User: A tryptophan on a target helix sits at the centre of this site, with several glutamates close by. The target is a nucleotidyltransferase domain-containing protein from a Spirochaetaceae bacterium, and the binder is an antibody Fv. What does the starting complex look like?
Target sequence: MNWTAEDTREVAQRRLKKEAVRAAALEQRRSAAHEHAAKLAQEIGAADTTVRRIWGFGSVFDRRLRFREGSDIDLAVEGGSIVAWKMSQQSDWKIDWVELEEQDDSMLRSVQSAGVVLYER
Starting binder: VH: QVQLQQSGPGLVKPSQTLSLTCTVAGGSISSSGYDWSWIRQPAGKGLEWIGRINYTGITKYNPSLKSRVTISVDTSKNQFSLRLSSVTAEDTAVYYCARGTRVYGAYIYVMDVWGKGTTVTVSS VL: AIRMTQSPSSLSASVGDRVTITCQASQDIGFAVNWYQQKPGKAPKLLIYVMNNLQTGVPSRFSGSGFGTDFTFTISSLQPEDIATYYCQQVFTRAWTFGQGTKLEIK

Here is the predicted structure of the unmutated complex.
Amino acid sequence: MNWTAEDTREVAQRRLKKEAVRAAALEQRRSAAHEHAAKLAQEIGAADTTVRRIWGFGSVFDRRLRFREGSDIDLAVEGGSIVAWKMSQQSDWKIDWVELEEQDDSMLRSVQSAGVVLYER
Amino acid sequence: QVQLQQSGPGLVKPSQTLSLTCTVAGGSISSSGYDWSWIRQPAGKGLEWIGRINYTGITKYNPSLKSRVTISVDTSKNQFSLRLSSVTAEDTAVYYCARGTRVYGAYIYVMDVWGKGTTVTVSS
Amino acid sequence: AIRMTQSPSSLSASVGDRVTITCQASQDIGFAVNWYQQKPGKAPKLLIYVMNNLQTGVPSRFSGSGFGTDFTFTISSLQPEDIATYYCQQVFTRAWTFGQGTKLEIK
Repeated sequence: MNWTAEDTREVAQRRLKKEAVRAAALEQRRSAAHEHAAKLAQEIGAADTTVRRIWGFGSVFDRRLRFREGSDIDLAVEGGSIVAWKMSQQSDWKIDWVELEEQDDSMLRSVQSAGVVLYER
Repeated sequence: QVQLQQSGPGLVKPSQTLSLTCTVAGGSISSSGYDWSWIRQPAGKGLEWIGRINYTGITKYNPSLKSRVTISVDTSKNQFSLRLSSVTAEDTAVYYCARGTRVYGAYIYVMDVWGKGTTVTVSS
Repeated sequence: AIRMTQSPSSLSASVGDRVTITCQASQDIGFAVNWYQQKPGKAPKLLIYVMNNLQTGVPSRFSGSGFGTDFTFTISSLQPEDIATYYCQQVFTRAWTFGQGTKLEIK
């Protein structure tokens, strides 16, 4: 099949448009995850008085990291109880729940330096 | 399948340090989802949790004992140990080690494997 | 610290009886209670975790219920091998505590 310069240009433009649509959909999903996590953190903190602070970290909150369709929402929690954890697991999103008191200093520093505070008592 | 093998002296003099060791057989002390506890039971009395060390090496202690307790791990020997300083006759008890297993992904552990216990007497 | 108070401290019952042991927490702990059996001269054995979940290999005559501050452990039909001391444990906070124990004897 002999391709004209116009045919080649049209194929390339259709591919770029598809890639832009996928990128916009991923960014919309990342933004929805961020908003959901912030709301959930406020609800958890209100319901579980043992929670002192909730951080968002990982690809939802750190744009240097690659966000993907299957990405978890990463929450790191100072304090908390089974009440807070059970609330997080009722979410439609996959929540990776990290108890900061069970983590070493390297993890703690990483969350504190790159994370976003979503709830603070 | 996992078994806990306790060792250490059964007699300790007052004011000395009680030192016990628990060896993990059939599993790894560093496996995620587990922590490792010491519990004691004076004769005819109930169980008292002393403290634990988790899979990342972080310790937690019973506040009533915290000033006298050290729990440590030796991953090369697959062991964790208890040191209780400045003992008195009130520290006479059976001492158990136990594995804590996480059952809900956060906060909730069950002590599903126990050592056989070591009777420790604090006496002159 | 969360105090766990068991009742009764001891009881005697006949083979086949329904046995009930209660545990009261000093604050709301939701479902966060475990139950252990300790036979004379032996280490404790986990029976029930998170209020009402039966550990693998535990006979179905053992059960648990409750929420908040009041928890119940039940043996539906007492067997001779159930002679033991039973302990509740709160796991709501990181500083775990046990009840004082309930000694069960056969008449």

Advisor: The tryptophan is target Trp85. H:Tyr104, H:Ala106 and H:Tyr107, all in the third heavy-chain loop, pack against it. H:Tyr107 also reaches Gly79, Trp97 and Glu99 of the target through hydrogen bonds, while H:Ile108 rests on target Ile82. From the light chain, L:Phe92 packs on target Ser81, and L:Arg94 forms salt bridges with target Glu99 and Glu102. In the second heavy-chain loop, H:Asn54 and H:Thr56 hydrogen-bond at target Glu102. H: and L: mark the binder's heavy and light chains, numbered sequentially along each chain. Nothing here has been tested in a laboratory: the structures and the effects on binding are all computed by a model.

User: Start with H:Thr56, whose side chain hydrogen-bonds to the backbone of target Glu102. What does H:Thr56→Lys do?

Advisor: This change is predicted to boost binding, so H:Lys56 is carried forward. The threonine's hydrogen bond goes, as does one from H:Asn54 to the side chain of Glu102, and the lysine itself makes only slight contact with target Gln103. Elsewhere, H:Ile58 now packs on Glu102 and H:Tyr104 on Ile82. A likely reason is charge: a positive side chain suits a stretch of target this rich in acids.

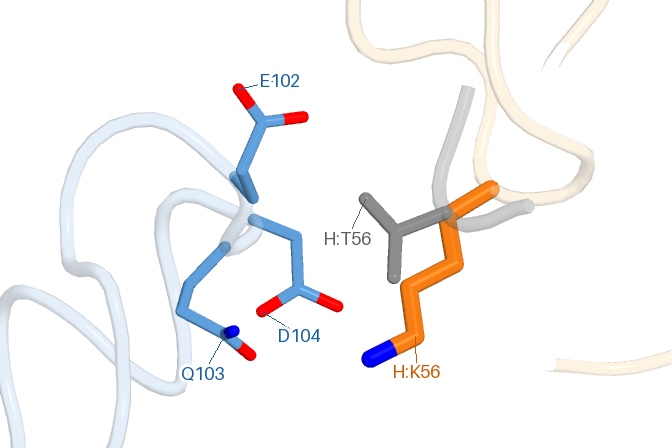
H:Thr56→Lys near target Glu102, Gln103 and Asp104, with the old side chain in gray, the new one in orange and the target in blue. Here and below, any dashes link polar atoms that lie close in one sampled model; a bond that most other predictions lack is treated as absent in the text.

User: With H:Lys56 in place, consider H:Ile108, which packs on target Ile82. What about H:Ile108→Val?

Advisor: The candidate strongly underperforms in silico, and H:Ile108 stays. The model finds no reliable placement for the complex, so there are no new contacts to compare. Valine is just as greasy but smaller, and may fill the space beside Ile82 less well.

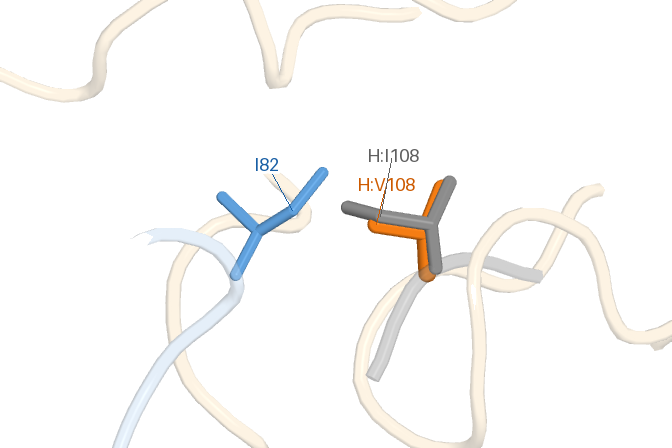
H:Ile108→Val beside target Ile82.

User: On the light chain, L:Arg94 now forms salt bridges with target Glu99, Glu101 and Glu102, and packs on Glu101. What does L:Arg94→Lys do?

Advisor: It is predicted to be very harmful, and L:Arg94 is kept. The docked arrangement can no longer be predicted with confidence. Since lysine is also positively charged, charge alone can't be the whole requirement. Arginine spreads its charge over a broader, flat group, which may suit a cluster of three glutamates better.

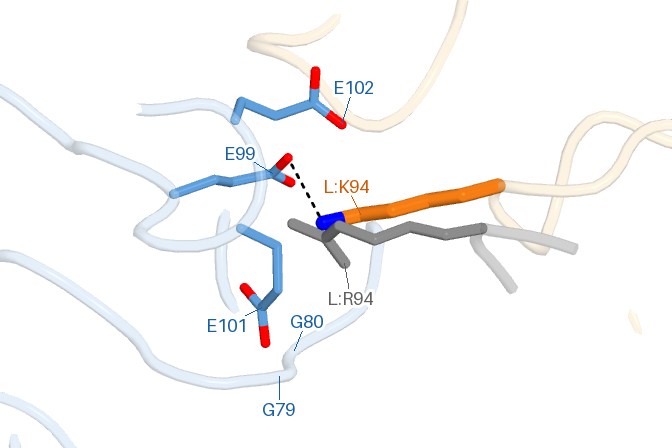
L:Arg94→Lys near target Gly79, Gly80, Glu99, Glu101 and Glu102.

User: H:Tyr107 seems to be the busiest residue in the interface. What if it loses only its hydroxyl, as in H:Tyr107→Phe?

Advisor: The change is predicted to destabilize the complex severely, so the tyrosine remains. Its side chain hydrogen-bonds to the backbone of target Gly79 and to Trp97, its ring packs among residues from Gly80 to Glu99, and its own backbone bonds to Glu99. Phenylalanine keeps the aromatic ring but can't make the side-chain hydrogen bonds. That loss is the probable cause, though the model offers no dependable complex in which to check it.

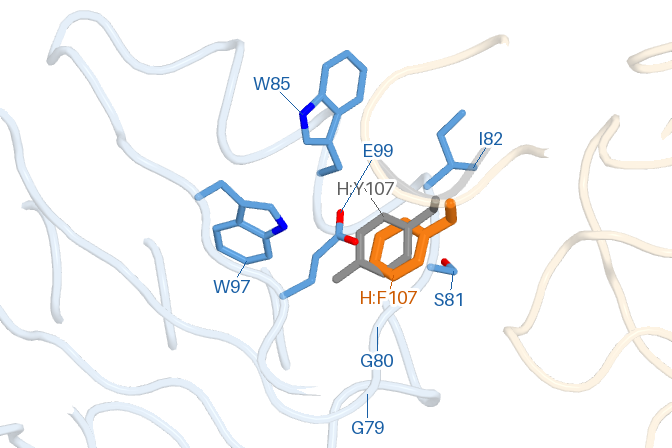
H:Tyr107→Phe among target Gly79, Gly80, Ser81, Ile82, Trp85, Trp97 and Glu99.

User: And at the same position, H:Tyr107→Ile?

Advisor: Binding is again predicted to diminish sharply, and the best design so far is unchanged. Isoleucine has neither the ring nor the hydroxyl, so it probably gives up both the aromatic packing and the side-chain hydrogen bonds. Here too, the model can't settle on how the two proteins meet.

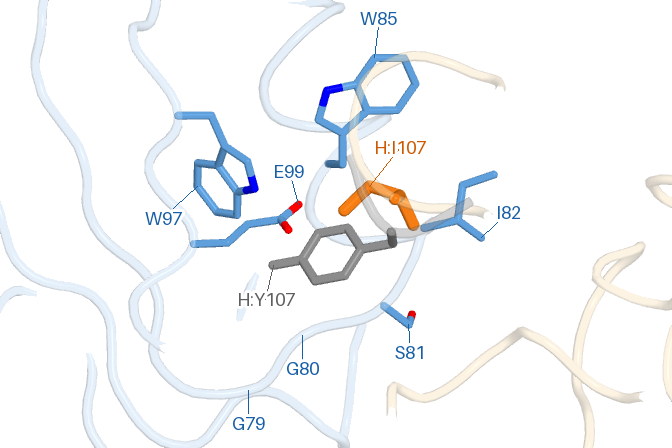
H:Tyr107→Ile among target Gly79, Gly80, Ser81, Ile82, Trp85, Trp97 and Glu99.

User: Back to L:Arg94 and its three glutamates. What does L:Arg94→His do?

Advisor: It is predicted to be harmful, though less drastically than the lysine, and L:Arg94 stays. This time the complex can be read: the histidine has no lasting contact with the target, so the salt bridges are gone. H:Asp35 also comes close to target Glu102, placing two negative charges near each other. Histidine is shorter than arginine and often uncharged, which probably makes it a poor partner for these acids.

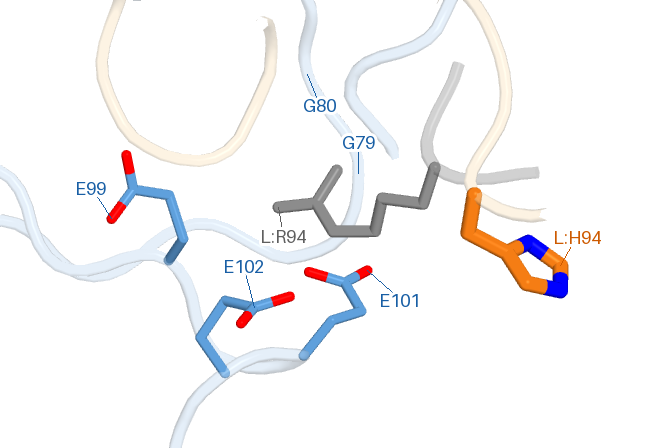
L:Arg94→His near target Gly79, Gly80, Glu99, Glu101 and Glu102.

User: H:Gly105 lies between two residues that pack on target Trp85, and only grazes Trp85 and Glu99 itself. What about H:Gly105→Arg?

Advisor: The candidate falls far behind in silico, and the glycine is kept. No trustworthy arrangement of the complex emerges. An arginine might be expected to like Glu99, but a long side chain where there was none is probably too bulky for this crowded spot.

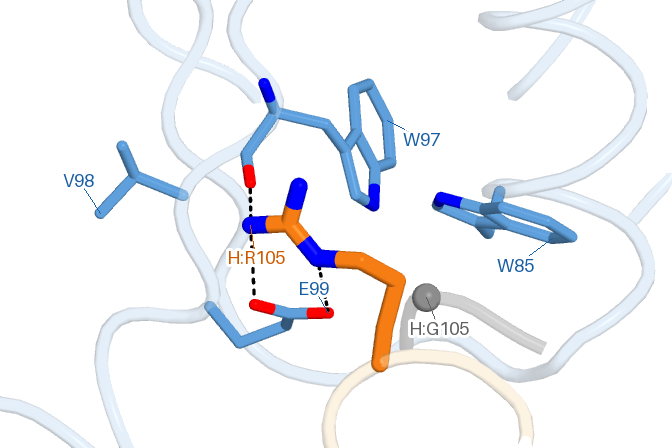
H:Gly105→Arg near target Trp85, Trp97, Val98 and Glu99.

User: H:Lys56 makes only slight contact with target Gln103. Would an aromatic residue do more there, as in H:Lys56→Tyr?

Advisor: That change is predicted to be very harmful, so H:Lys56 stays. Tyrosine replaces a flexible, positively charged chain with a bulky neutral ring, and losing the charge beside the target's acids may be what hurts. The prediction gives no clear pose to confirm it.

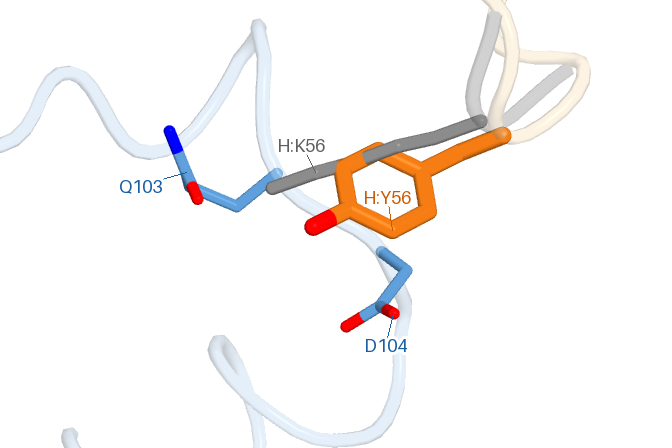
H:Lys56→Tyr near target Gln103 and Asp104.

User: H:Tyr104 packs on target Ile82 and Trp85. What does H:Tyr104→Val do?

Advisor: It is predicted to destabilize the complex strongly, and the tyrosine remains. Valine is much smaller and has no ring, so it probably covers less of Trp85 and Ile82. The new contacts can't be read, because the model is unsure where the binder sits.

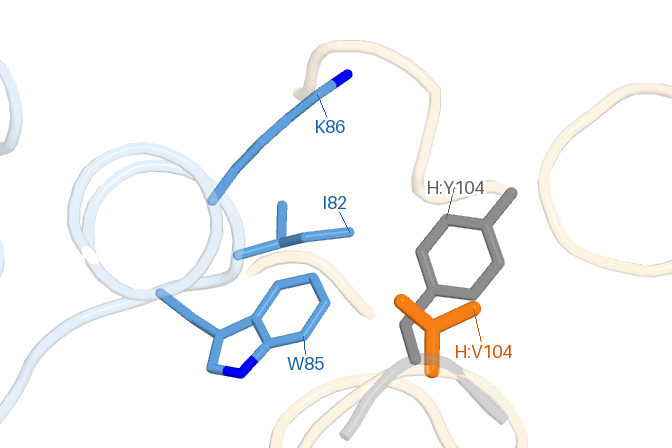
H:Tyr104→Val near target Ile82, Trp85 and Lys86.

User: H:Arg102, in the same loop, has only a light contact with target Glu99. Is it dispensable, say as H:Arg102→Tyr?

Advisor: Apparently not: the candidate underperforms badly in silico, and H:Arg102 is retained. Its modelled contact is too slight to explain so large a loss. Removing a positive charge near Glu99 may contribute, but with no confident complex to examine, the cause stays open.

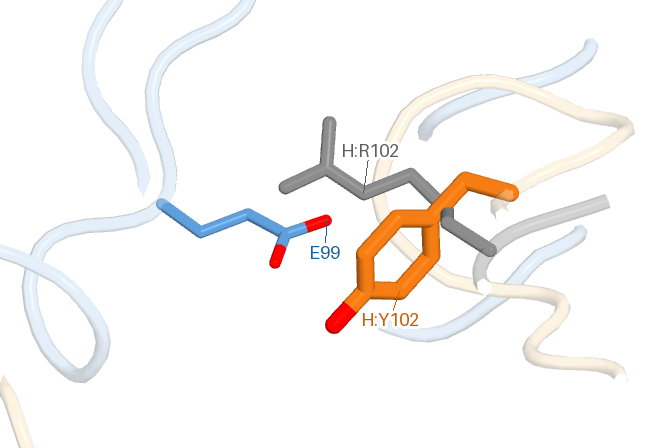
H:Arg102→Tyr near target Glu99.

User: In the second heavy-chain loop, H:Ile58 packs on target Glu102, Gln103 and Asp104. What does H:Ile58→Leu do?

Advisor: Binding is predicted to diminish greatly, so H:Ile58 stays. Leucine is the same size and just as greasy, but it branches farther from the backbone. That difference in shape may matter here, although the model yields no dependable interface to show how.

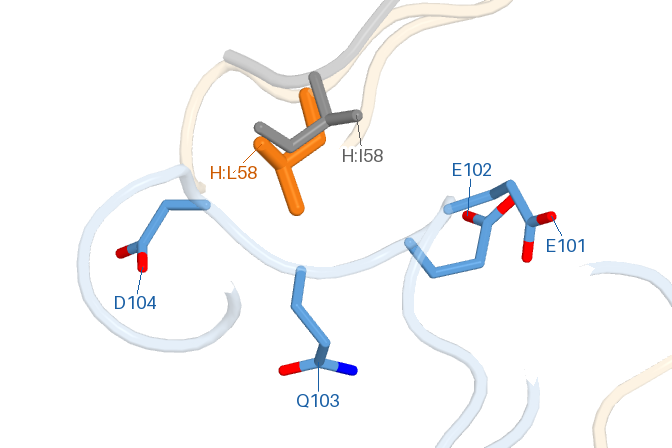
H:Ile58→Leu near target Glu101, Glu102, Gln103 and Asp104.

User: Phenylalanine and isoleucine have both been tried in place of H:Tyr107. What about a ring that can also hydrogen-bond, H:Tyr107→His?

Advisor: It too is predicted to be very harmful, and the tyrosine is kept. Histidine is polar and aromatic, but its ring is smaller and lacks tyrosine's reach, so it probably can't replace both the packing and the hydrogen bonds. Once more, the model can't place the binder reliably.

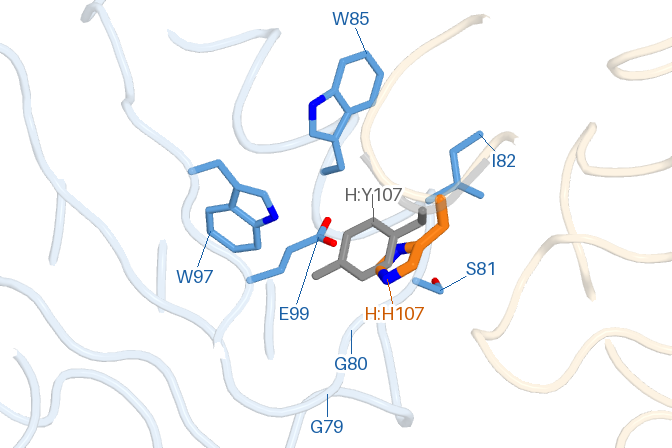
H:Tyr107→His among target Gly79, Gly80, Ser81, Ile82, Trp85, Trp97 and Glu99.

User: H:Ile108 still rests on target Ile82. Valine has been tried there; what does H:Ile108→Leu do?

Advisor: This change is predicted to boost binding by a large margin, and H:Leu108 joins H:Lys56 in the best design so far. The leucine packs on Ile82 just as the isoleucine did, and H:Lys60 gains a hydrogen bond to the backbone of target Glu101. Leucine keeps the full size that valine lacks, which may help, but the listed contacts don't fully explain so large a gain.

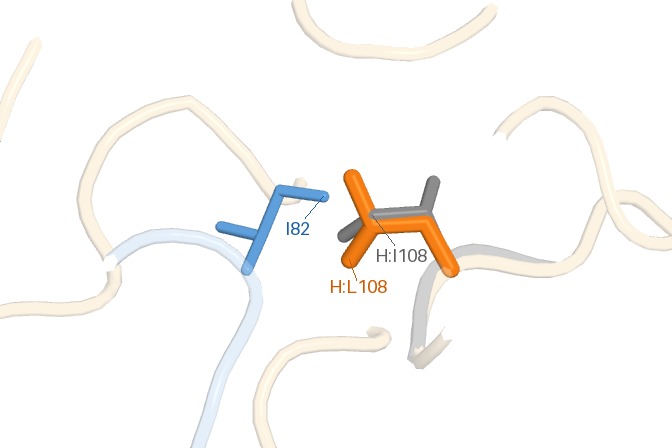
H:Ile108→Leu beside target Ile82.

User: With both changes in place, return to H:Ile58 and its contacts with target Glu102, Gln103 and Asp104. What does H:Ile58→Val do?

Advisor: The candidate outperforms its parent in silico, so H:Val58 is carried forward as well. Valine still packs on Glu102 and Gln103 but no longer on Asp104, so contact alone doesn't account for the gain. Valine, like isoleucine and unlike leucine, branches next to the backbone, and this shape may suit the position.

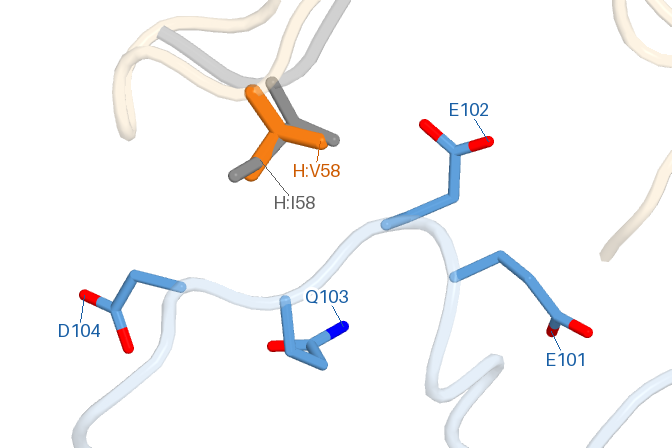
H:Ile58→Val near target Glu101, Glu102, Gln103 and Asp104.

User: The background has changed since H:Tyr104 was last examined. What does H:Tyr104→Val do now?

Advisor: It is again predicted to be very harmful, and the tyrosine stays. The contacts are visible this time: valine still touches target Trp85 but loses Ile82. The hydrogen bonds from H:Lys60 to Glu101 and from the backbone of H:Tyr107 to Glu99 also disappear. H:Arg102 gains a salt bridge with Glu99, and L:Phe92 packs on target Thr50, yet neither makes up for the damage. The smaller, ringless side chain is the likely root of it.

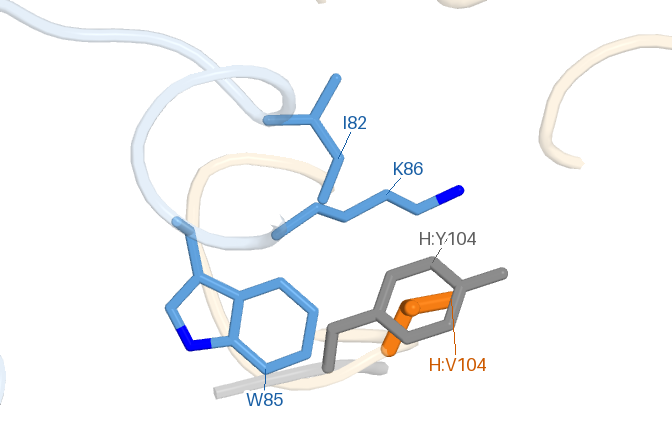
H:Tyr104→Val, in the updated design, near target Ile82, Trp85 and Lys86.

User: And H:Tyr107→His in this newer background?

Advisor: The complex is again predicted to be strongly destabilized, so H:Tyr107 remains. The histidine packs only on target Ser81. Its backbone keeps the hydrogen bond to Glu99, and it gains another bond to that residue, but the bonds to Gly79 and Trp97 are lost along with the packing on Trp85 and its neighbours. One new polar contact probably can't repay all that.

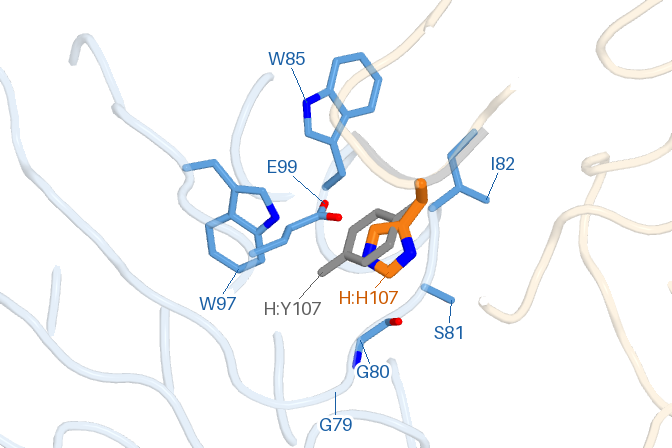
H:Tyr107→His, in the updated design, among target Gly79, Gly80, Ser81, Ile82, Trp85, Trp97 and Glu99.

User: L:Arg94 still bridges target Glu99, Glu101 and Glu102. What does L:Arg94→Thr do?

Advisor: It is predicted to be very harmful, and the arginine is kept. Threonine is short and uncharged, so it can't form salt bridges with the glutamates, which is probably why the model loses confidence in the complex.

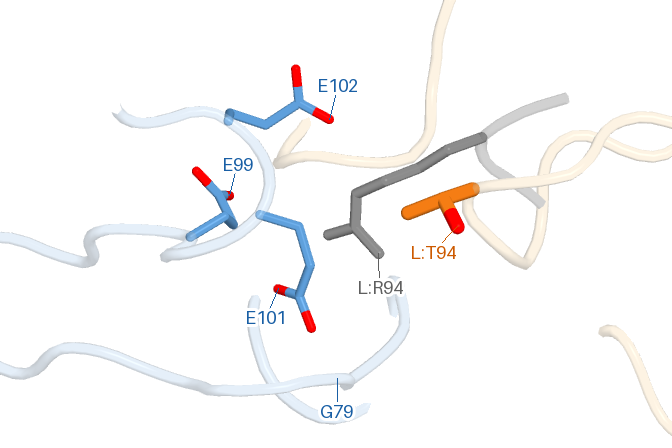
L:Arg94→Thr near target Gly79, Glu99, Glu101 and Glu102.

User: Which design comes out best, and how does it differ from the start?

Advisor: The best design carries H:Thr56→Lys/H:Ile58→Val/H:Ile108→Leu and is predicted to bind far better than the starting one. The model is confident of its interface, in which H:Lys56 now hydrogen-bonds to target Gln103 and H:Arg52 forms a salt bridge with Glu102. Whether it binds in reality is unknown.
Final binder: VH: QVQLQQSGPGLVKPSQTLSLTCTVAGGSISSSGYDWSWIRQPAGKGLEWIGRINYKGVTKYNPSLKSRVTISVDTSKNQFSLRLSSVTAEDTAVYYCARGTRVYGAYLYVMDVWGKGTTVTVSS VL: AIRMTQSPSSLSASVGDRVTITCQASQDIGFAVNWYQQKPGKAPKLLIYVMNNLQTGVPSRFSGSGFGTDFTFTISSLQPEDIATYYCQQVFTRAWTFGQGTKLEIK

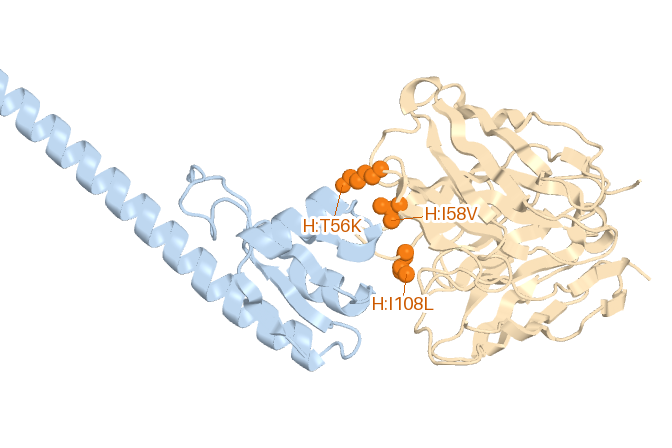
The whole final complex, with the target in pale blue, the binder in pale orange and the side chains that differ from the start as orange spheres.

User: So what does this target want from a binder?

Advisor: Around target Trp85 and Ile82, the predictions favor large aromatic side chains from the third heavy-chain loop. H:Tyr107 needs both its ring and its hydroxyl, since phenylalanine, isoleucine and histidine all fail there. H:Tyr104 shouldn't shrink to valine, and H:Gly105 between them shouldn't become arginine. Against Ile82, position H:108 favors leucine over isoleucine, and isoleucine over valine.

Facing the glutamates at 99, 101 and 102, the predictions favor positive charge, but its form matters. L:Arg94 can't be replaced by lysine, histidine or threonine. H:Arg102 is better kept than changed to tyrosine, for reasons the contacts leave unclear. At H:56, lysine is preferred to both threonine and tyrosine.

Beside Glu102 and Gln103, H:58 favors a compact, greasy side chain that branches next to the backbone: valine over isoleucine, with leucine to be avoided. That ranking combines comparisons made in slightly different backgrounds, so it is a little less certain.